A lone tryptophan on a β-strand marked the site on the target, bacterial L-2,4-diaminobutyric acid acetyltransferase. The site also included a pair of prolines and an acidic loop.

Target sequence: MRAPVNSDAASIHRLIAECPPLDLNSLYAYLLLTEHHSHTCIAAGSGEFLDGFISAYFVPERPDVLFVWQVAVHPRARGRALARRMLDALLRRPATAGARYLETTVGQDNQASRKTFNSIAHSLSAPLIELPLFEPTLFGEQNHESEPLLRIGPFRAT

Starting 90-residue minibinder: MRRRLRRALRRFLREARDSFEGGRGEAILEYLRYMVEAVEEDDEDAYFVNAGGQHSPKARRLARAMRRLFRAMKRYSREEVEEAIEEEVR

Structure prediction before any mutation:
């Protein structure tokens, strides 16, 4: 597992495109992630064909909060706890040692992700709470469900 | 006899049409083969561990269709599931 570089952006974009139901962002968005947030992202796999990717960053106004955006595992690599192993590796990095909270947004019916975050909270001996964050009106006319925040913390990074 | 499976599969194919590049049958078939393999390992949580980035209503509908299809596939033999896929993806 490694921090991605800009030349990985196309491979990351390809991976996300092959991981329905994840939203696919523009290739440019993945270039920005690799340029600005490389050390808080994870790439798993070799060469052009990635098995996994995590996009994450420290929240600028709350520098002890590590926010996880996308966690992707290619279908060929599923069933081997790769998502959890990538999250564990991310939390062990020197670049994330300042994290005291791990946050993400997870839809109400995404139980697999919620279970993964519950398991991480247990291993960190830290509370997990759910808070409102993005209510439907913030999505304009898209008839969007709310996006609640999951927060694990406080904890000490390893 | 396979009404539940065919209903779940048809719903998945409808929701997936716009999510896979070009809506090509080969890409959908490859994805379904990976799902069939995951069903044999009987680990739903391991298969659906993709987190974050499922924010659009379309992505959420597809996620629900995928999960329903996975669960429906568990009720049938591999041969029955592969047969249904061939019938519906033709």
């Amino acid at each position: 597992m490694r921090a991605p570089v800009n030349s990985d952006a196309a491979s990351i974009h390809r991976l996300i495109a092959e991981c329905p139901p994840l939203d696919l962002n523009s290739l440019y968005a993945y270039l920005l992630l690799t340029e600005h947030h490389s050390h808080t992202c994870i790439a798993a796999g070799s060469g052009e064909f990635l098995d996994g990717f995590i996009s994450a960053y420290f929240v600028p106004e709350r520098p002890d909060v590590l926010f996880v955006w996308q966690v992707a595992v290619h279908p060929r690599a599923r069933g081997r706890a790769l998502a959890r192993r990538m999250l564990d590796a991310l939390l062990r990095r020197p670049a994330t040692a300042g994290a005291r909270y791990l946050e993400t947004t997870v839809g109400q019916d995404n139980q697999a992700s919620r279970k993964t975050f519950n398991s991480i909270a247990h291993s960190l001996s830290a509370p997990l709470i759910e808070l409102p964050l993005f209510e439907p009106t913030l999505f304009g006319e898209q008839n969007h469900e709310s996006e609640p925040l999951l927060r694990i913390g406080p904890f000490r990074a390893t | 006899m396979r009404r539940r499976l065919r209903r779940a599969l048809r719903r998945f194919l409808r929701e997936a049409r716009d999510s896979f590049e070009g809506g090509r049958g080969e890409a959908i078939l490859e994805y379904l083969r990976y799902m069939v393999e995951a069903v044999e390992e009987d680990d739903e949580d391991a298969y659906f561990v993709n987190a974050g980035g499922q924010h659009s209503p379309k992505a959420r509908r597809l996620a629900r269709a995928m999960r329903r299809l996975f669960r429906a596939m568990k009720r049938y033999s591999r041969e029955e599931v592969e047969e249904a896929i061939e019938e519906e993806v033709r």

All structures and outcomes were computed rather than measured, each effect coming from a comparison of predicted interfaces. Every round mutated the best binder so far, termed the reference. Residues belong to the binder unless labelled as the target's.

## Round 1

Tyrosine 31 to phenylalanine, alanine 46 to glutamate, asparagine 50 to leucine and alanine 51 to isoleucine came out ahead in the prediction and were carried forward. Ile51 kept the backbone hydrogen bond to target Val71 and added packing against target Val106, Ser113 and Phe117, probably filling a largely hydrophobic pocket. Leu50 reached target Arg78, and Glu46 hydrogen-bonded to the backbone of target Ala81.

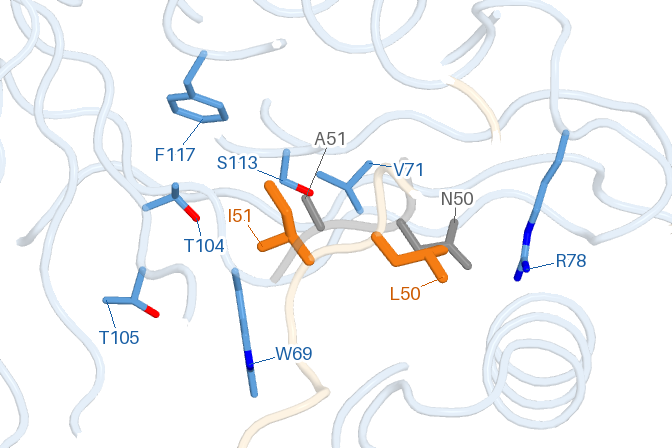
Asparagine 50 to leucine and alanine 51 to isoleucine (old gray, new orange), near target Val71, Arg78 and Phe117 (blue). Each close-up shows one of several predicted models, with close polar atoms joined by dashes; the text goes by what most predictions agree on, which may be fewer bonds.

## Round 2

Leucine 50 to asparagine, isoleucine 51 to alanine, glutamine 54 to proline and histidine 55 to arginine scored below the reference. The two reversions gave up packing against target Arg78, Val106 and Ser113, which a salt bridge from Arg55 to target Glu147 apparently could not offset.

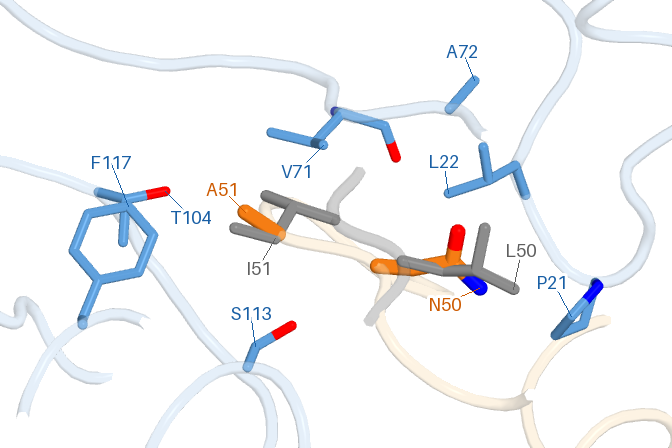
Isoleucine 51 to alanine and leucine 50 to asparagine, near target Leu22 and Val71.

## Round 3

Tyrosine 47 to phenylalanine, phenylalanine 48 to alanine and alanine 63 to tyrosine were together predicted to be harmful. Phe47 still lay against target Arg78, Tyr63 gained packing with target Pro21, and position 48 remained peripheral, so these contacts did not explain the decline.

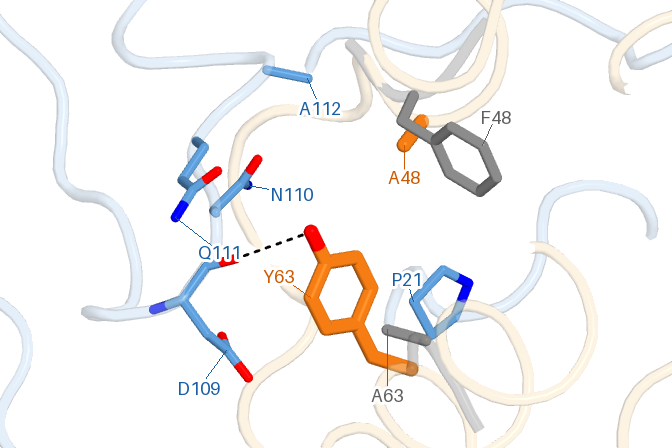
Alanine 63 to tyrosine and phenylalanine 48 to alanine, near target Pro21 and Ala112.

## Round 4

Tyrosine 34 to phenylalanine, proline 57 to glutamate, alanine 63 to leucine and methionine 66 to arginine made binding far less likely, by the model. The binder could not be placed reliably. Met66 had covered target Pro20 and Pro21, a nonpolar surface perhaps unsuited to a charge.

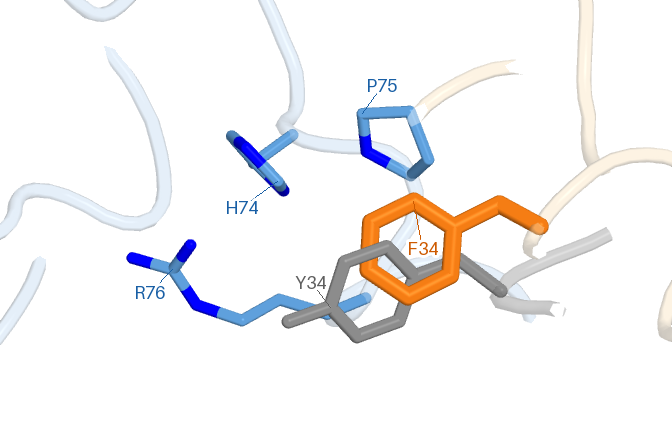
Tyrosine 34 to phenylalanine, near target Pro75 and Arg76.

## Round 5

Glutamate 26 to leucine, glutamate 46 to glycine and histidine 55 to arginine scored about level with the reference, which was retained. New packing of Leu26 against target Glu18, His74 and Pro75 may have balanced the loss of Glu46's contacts with target Gly79 and Ala81.

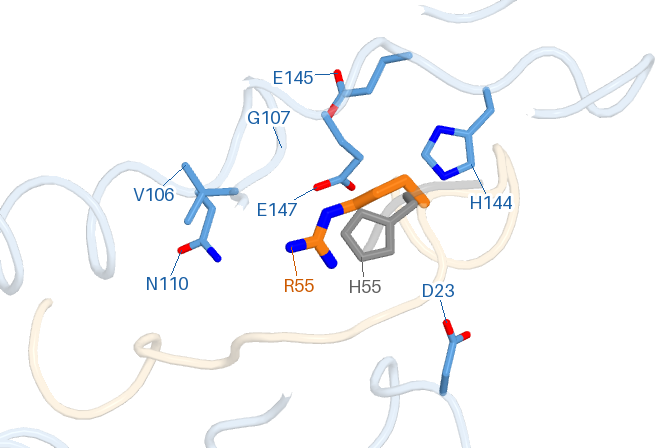
Histidine 55 to arginine, near target His144 and Glu147.

## Round 6

Phenylalanine 31 to tyrosine, valine 49 to alanine and histidine 55 to arginine were predicted to be harmless but were not adopted. Ala49 retained only target Ala112 as a partner, while Leu50 gained target Ala72 and Val73, possibly in compensation.

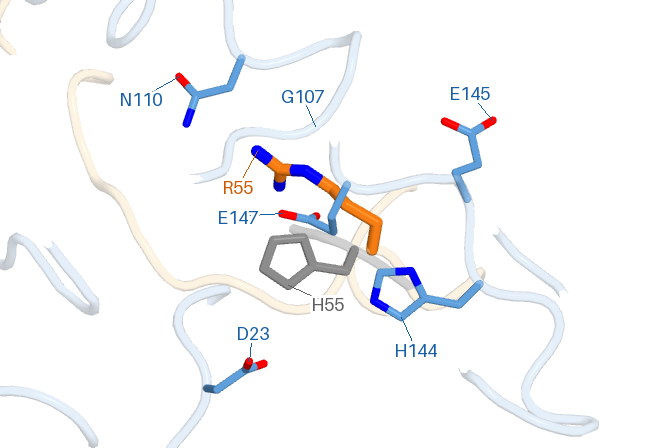
Histidine 55 to arginine, near target Asp23 and His144.

## Round 7

Serine 19 to phenylalanine, phenylalanine 20 to tyrosine and histidine 55 to serine scored above the reference and were kept. Phe19 extended packing from target Pro20 to Pro21, consistent with the tendency of aromatic rings to stack on prolines. Tyr20's hydroxyl bonded to the backbone of target Ala17. Ser55 preserved a hydrogen bond to target Glu147 and added backbone pairing with target Glu145.

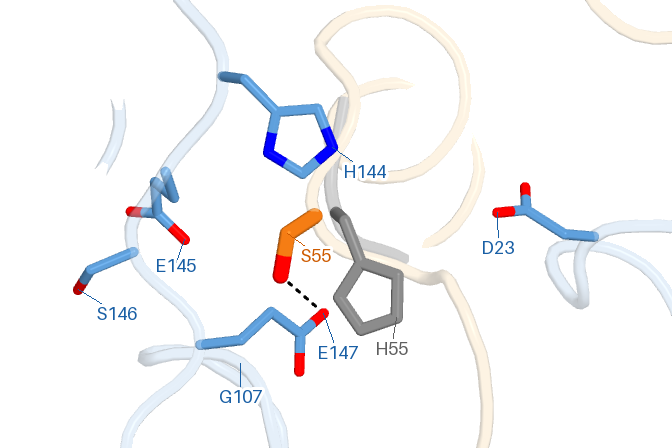
Histidine 55 to serine, near target Glu145 and Glu147.

## Round 8

Phenylalanine 19 to methionine, aspartate 45 to phenylalanine and glycine 52 to histidine were predicted to destabilize the complex greatly. Asp45's salt bridge to target Lys115 disappeared, as did firm proline packing at position 19. The binder shifted, and His52 met target Val71, Thr104 and Val106, whereas glycine had paired with the backbone of target Asp23.

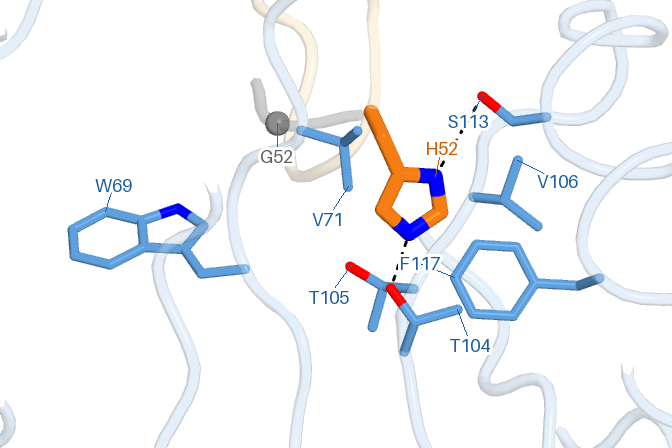
Glycine 52 to histidine, near target Val71, Thr104 and Val106.

## Round 9

With tyrosine 20 to phenylalanine, phenylalanine 31 to methionine, isoleucine 51 to phenylalanine and serine 55 to leucine, the design came out behind in the prediction. Phe51 reached further, to target Leu87 and Phe117. However, positions 20 and 55 lost hydrogen bonds to target Ala17, Glu145 and Glu147, suggesting that extra packing could not replace them.

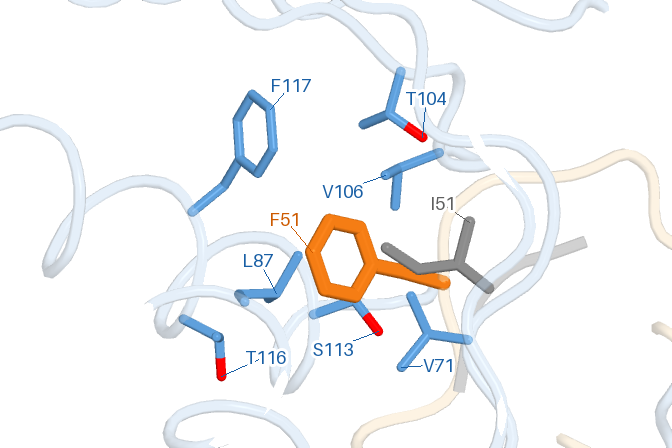
Isoleucine 51 to phenylalanine, near target Leu87 and Phe117.

## Round 10

Tyrosine 20 to phenylalanine, isoleucine 51 to methionine, glycine 52 to alanine and arginine 60 to lysine scored far below the reference. Met51 left the pocket for target Pro21, and backbone pairing with target Val71 and Asp23 was lost. As in round 8, the loop may have lacked room for a side chain at position 52.

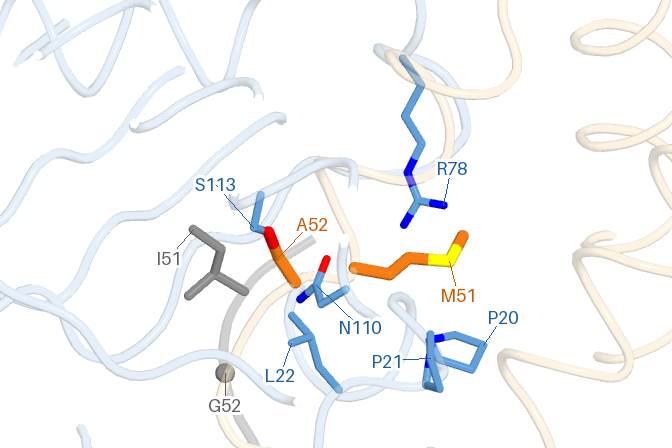
Isoleucine 51 to methionine and glycine 52 to alanine, with the binders superimposed, near target Pro21 and Leu22.

## Round 11

Tyrosine 20 to asparagine, glutamate 44 to aspartate, phenylalanine 48 to tryptophan and arginine 60 to lysine left the design less likely to bind, by the model. Lys60 formed a salt bridge with target Glu145, but Asn20, presumably too short, no longer engaged target Ala17 or Pro20.

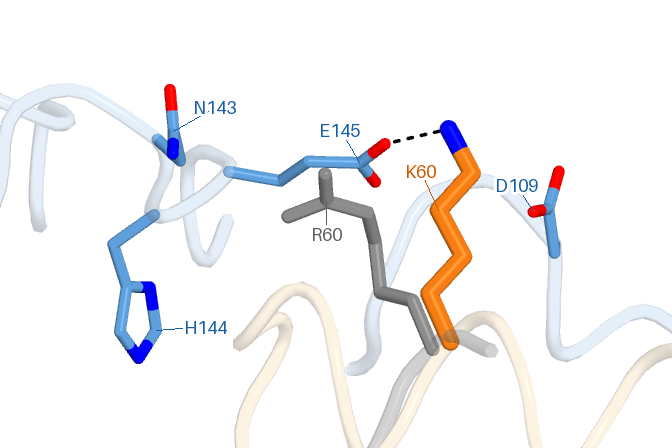
Arginine 60 to lysine, near target Asn143 and Glu145.

## Round 12

Phenylalanine 19 to methionine, serine 55 to arginine and proline 57 to glutamate were predicted to be very harmful. Met19 lost target Pro21, and Glu57 only grazed target Asn143, perhaps repelled by the acidic loop. Arg55 traded serine's bonds to target Glu145 and Glu147 for a salt bridge with target Asp23.

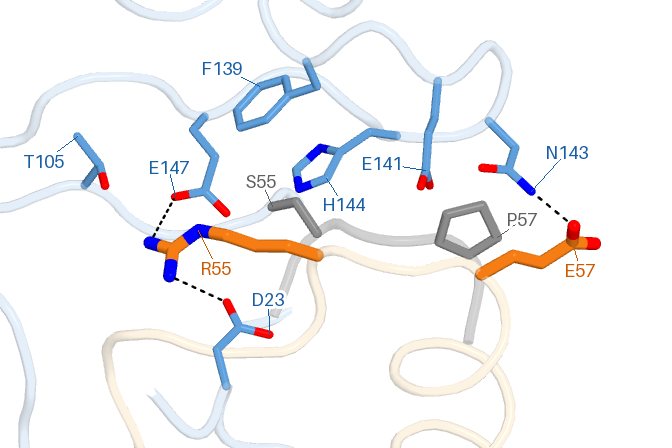
Serine 55 to arginine and proline 57 to glutamate, near target Asp23 and Asn143.

## Round 13

Arginine 24 to valine, tyrosine 34 to glutamine, glutamine 54 to valine and leucine 62 to phenylalanine fell far behind in the prediction. Positions 34 and 54 kept their partners. The cost may have lain in losing Arg24's salt bridge to target Glu18 and Tyr20's bond to target Ala17.

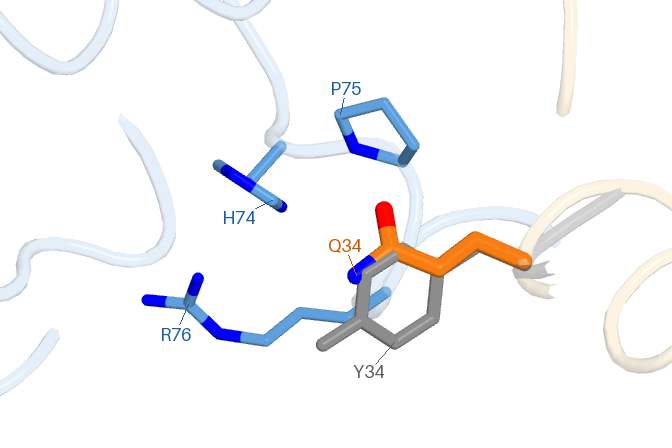
Tyrosine 34 to glutamine, near target Pro75 and Arg76.

## Round 14

After tyrosine 20 to tryptophan, glutamate 44 to phenylalanine and glutamine 54 to valine, the design scored far below the reference. Trp20 and Val54 preserved the earlier contacts, and position 44 had been marginal. Asp42 lost target Gly79, but the size of the decline remained unexplained.

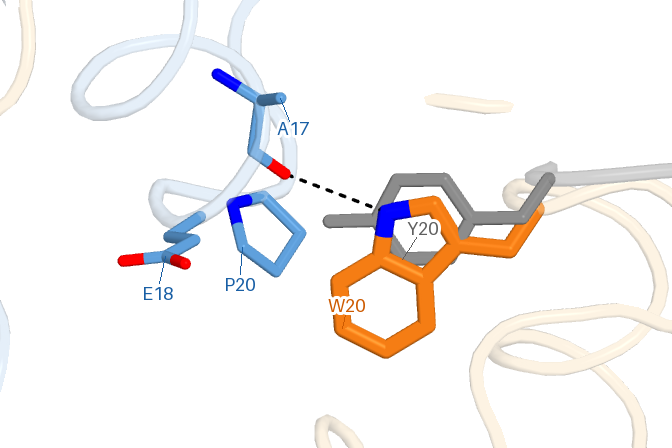
Tyrosine 20 to tryptophan, near target Ala17 and Pro20.

## Round 15

Alanine 16 to tyrosine, glutamate 26 to methionine and aspartate 42 to glutamate were predicted to stabilize the complex and entered the reference. Met26 settled against target Glu18 and Pro75, where the former glutamate, possibly repelled by like charge, had made no lasting contact. The longer Glu42 kept the bond to target Gly79 and also reached target Arg78, while Tyr16 merely brushed target Pro20.

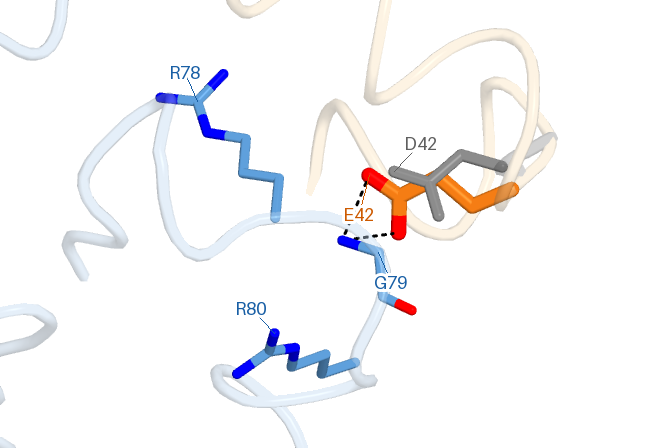
Aspartate 42 to glutamate, near target Arg78 and Gly79.

## Round 16

Aspartate 45 to alanine, tyrosine 47 to arginine and phenylalanine 48 to leucine made binding much less likely, by the model. Ala45 could not form the salt bridge to target Lys115. Arg47 lost tyrosine's packing and hydrogen bond with target Arg78, plausibly through charge repulsion, and Glu42 also disengaged.

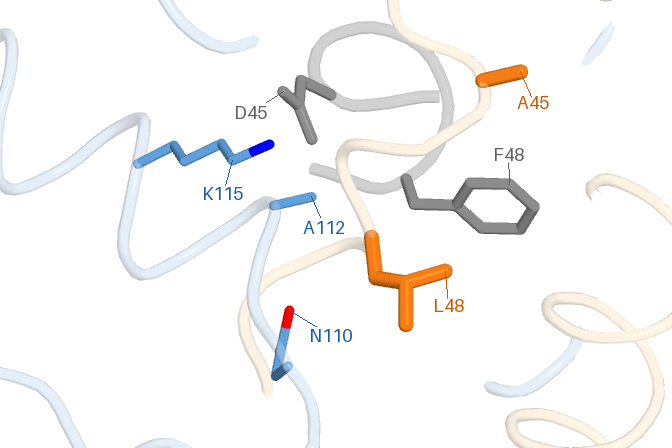
Phenylalanine 48 to leucine and aspartate 45 to alanine, near target Ala112 and Lys115.

## Round 17

Phenylalanine 19 to lysine, tyrosine 20 to leucine and phenylalanine 48 to leucine were predicted to be strongly destabilizing. Lys19 turned from the target prolines to a salt bridge with target Asp23, and Leu20 made no persistent contact. The new charge pair was apparently a poor substitute for aromatic packing.

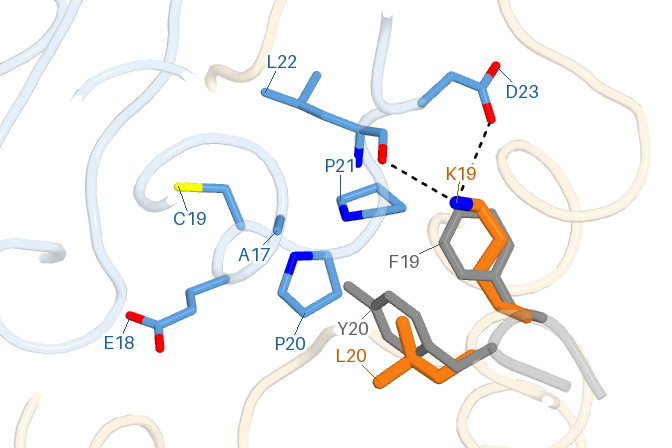
Phenylalanine 19 to lysine and tyrosine 20 to leucine, near target Pro20, Pro21 and Asp23.

## Final design and target preferences

The best design came from round 15 and combined the mutations of rounds 1, 7 and 15. It scored far above the starting binder, with a confidently predicted interface.

Final sequence: MRRRLRRALRRFLREYRDFYEGGRGMAILEFLRYMVEAVEEEDEDEYFVLIGGQSSPKARRLARAMRRLFRAMKRYSREEVEEAIEEEVR

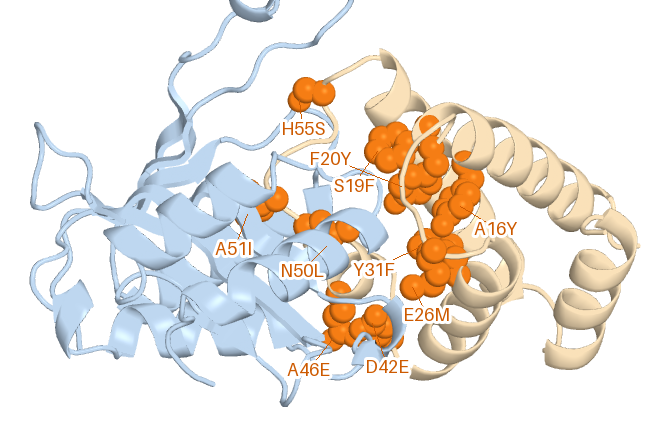
The final complex, with the target pale blue, the binder pale orange and side chains differing from the start as orange spheres.

Because mutations came in groups, the preference at each position was inferred. The predictions favored a loop with hydrophobic Leu50 and Ile51, the latter packed against target Val71, Val106 and Phe117, followed by glycine at 52 and a small hydrogen-bonding serine at 55. Around target Pro20, Pro21 and Pro75, they favored aromatic Phe19, Tyr20, Phe31 and Tyr34, supported by methionines at 26 and 66. Polar anchors completed the interface: Glu42 and Tyr47 at target Arg78, Asp45 at target Lys115, and Arg60 at target Asp109 and Glu145.

The predictions disfavored designs that added a side chain at 52, replaced Phe19, Tyr20 or Tyr34, removed the acid at 45, or carried valine at 54 or glutamate at 57.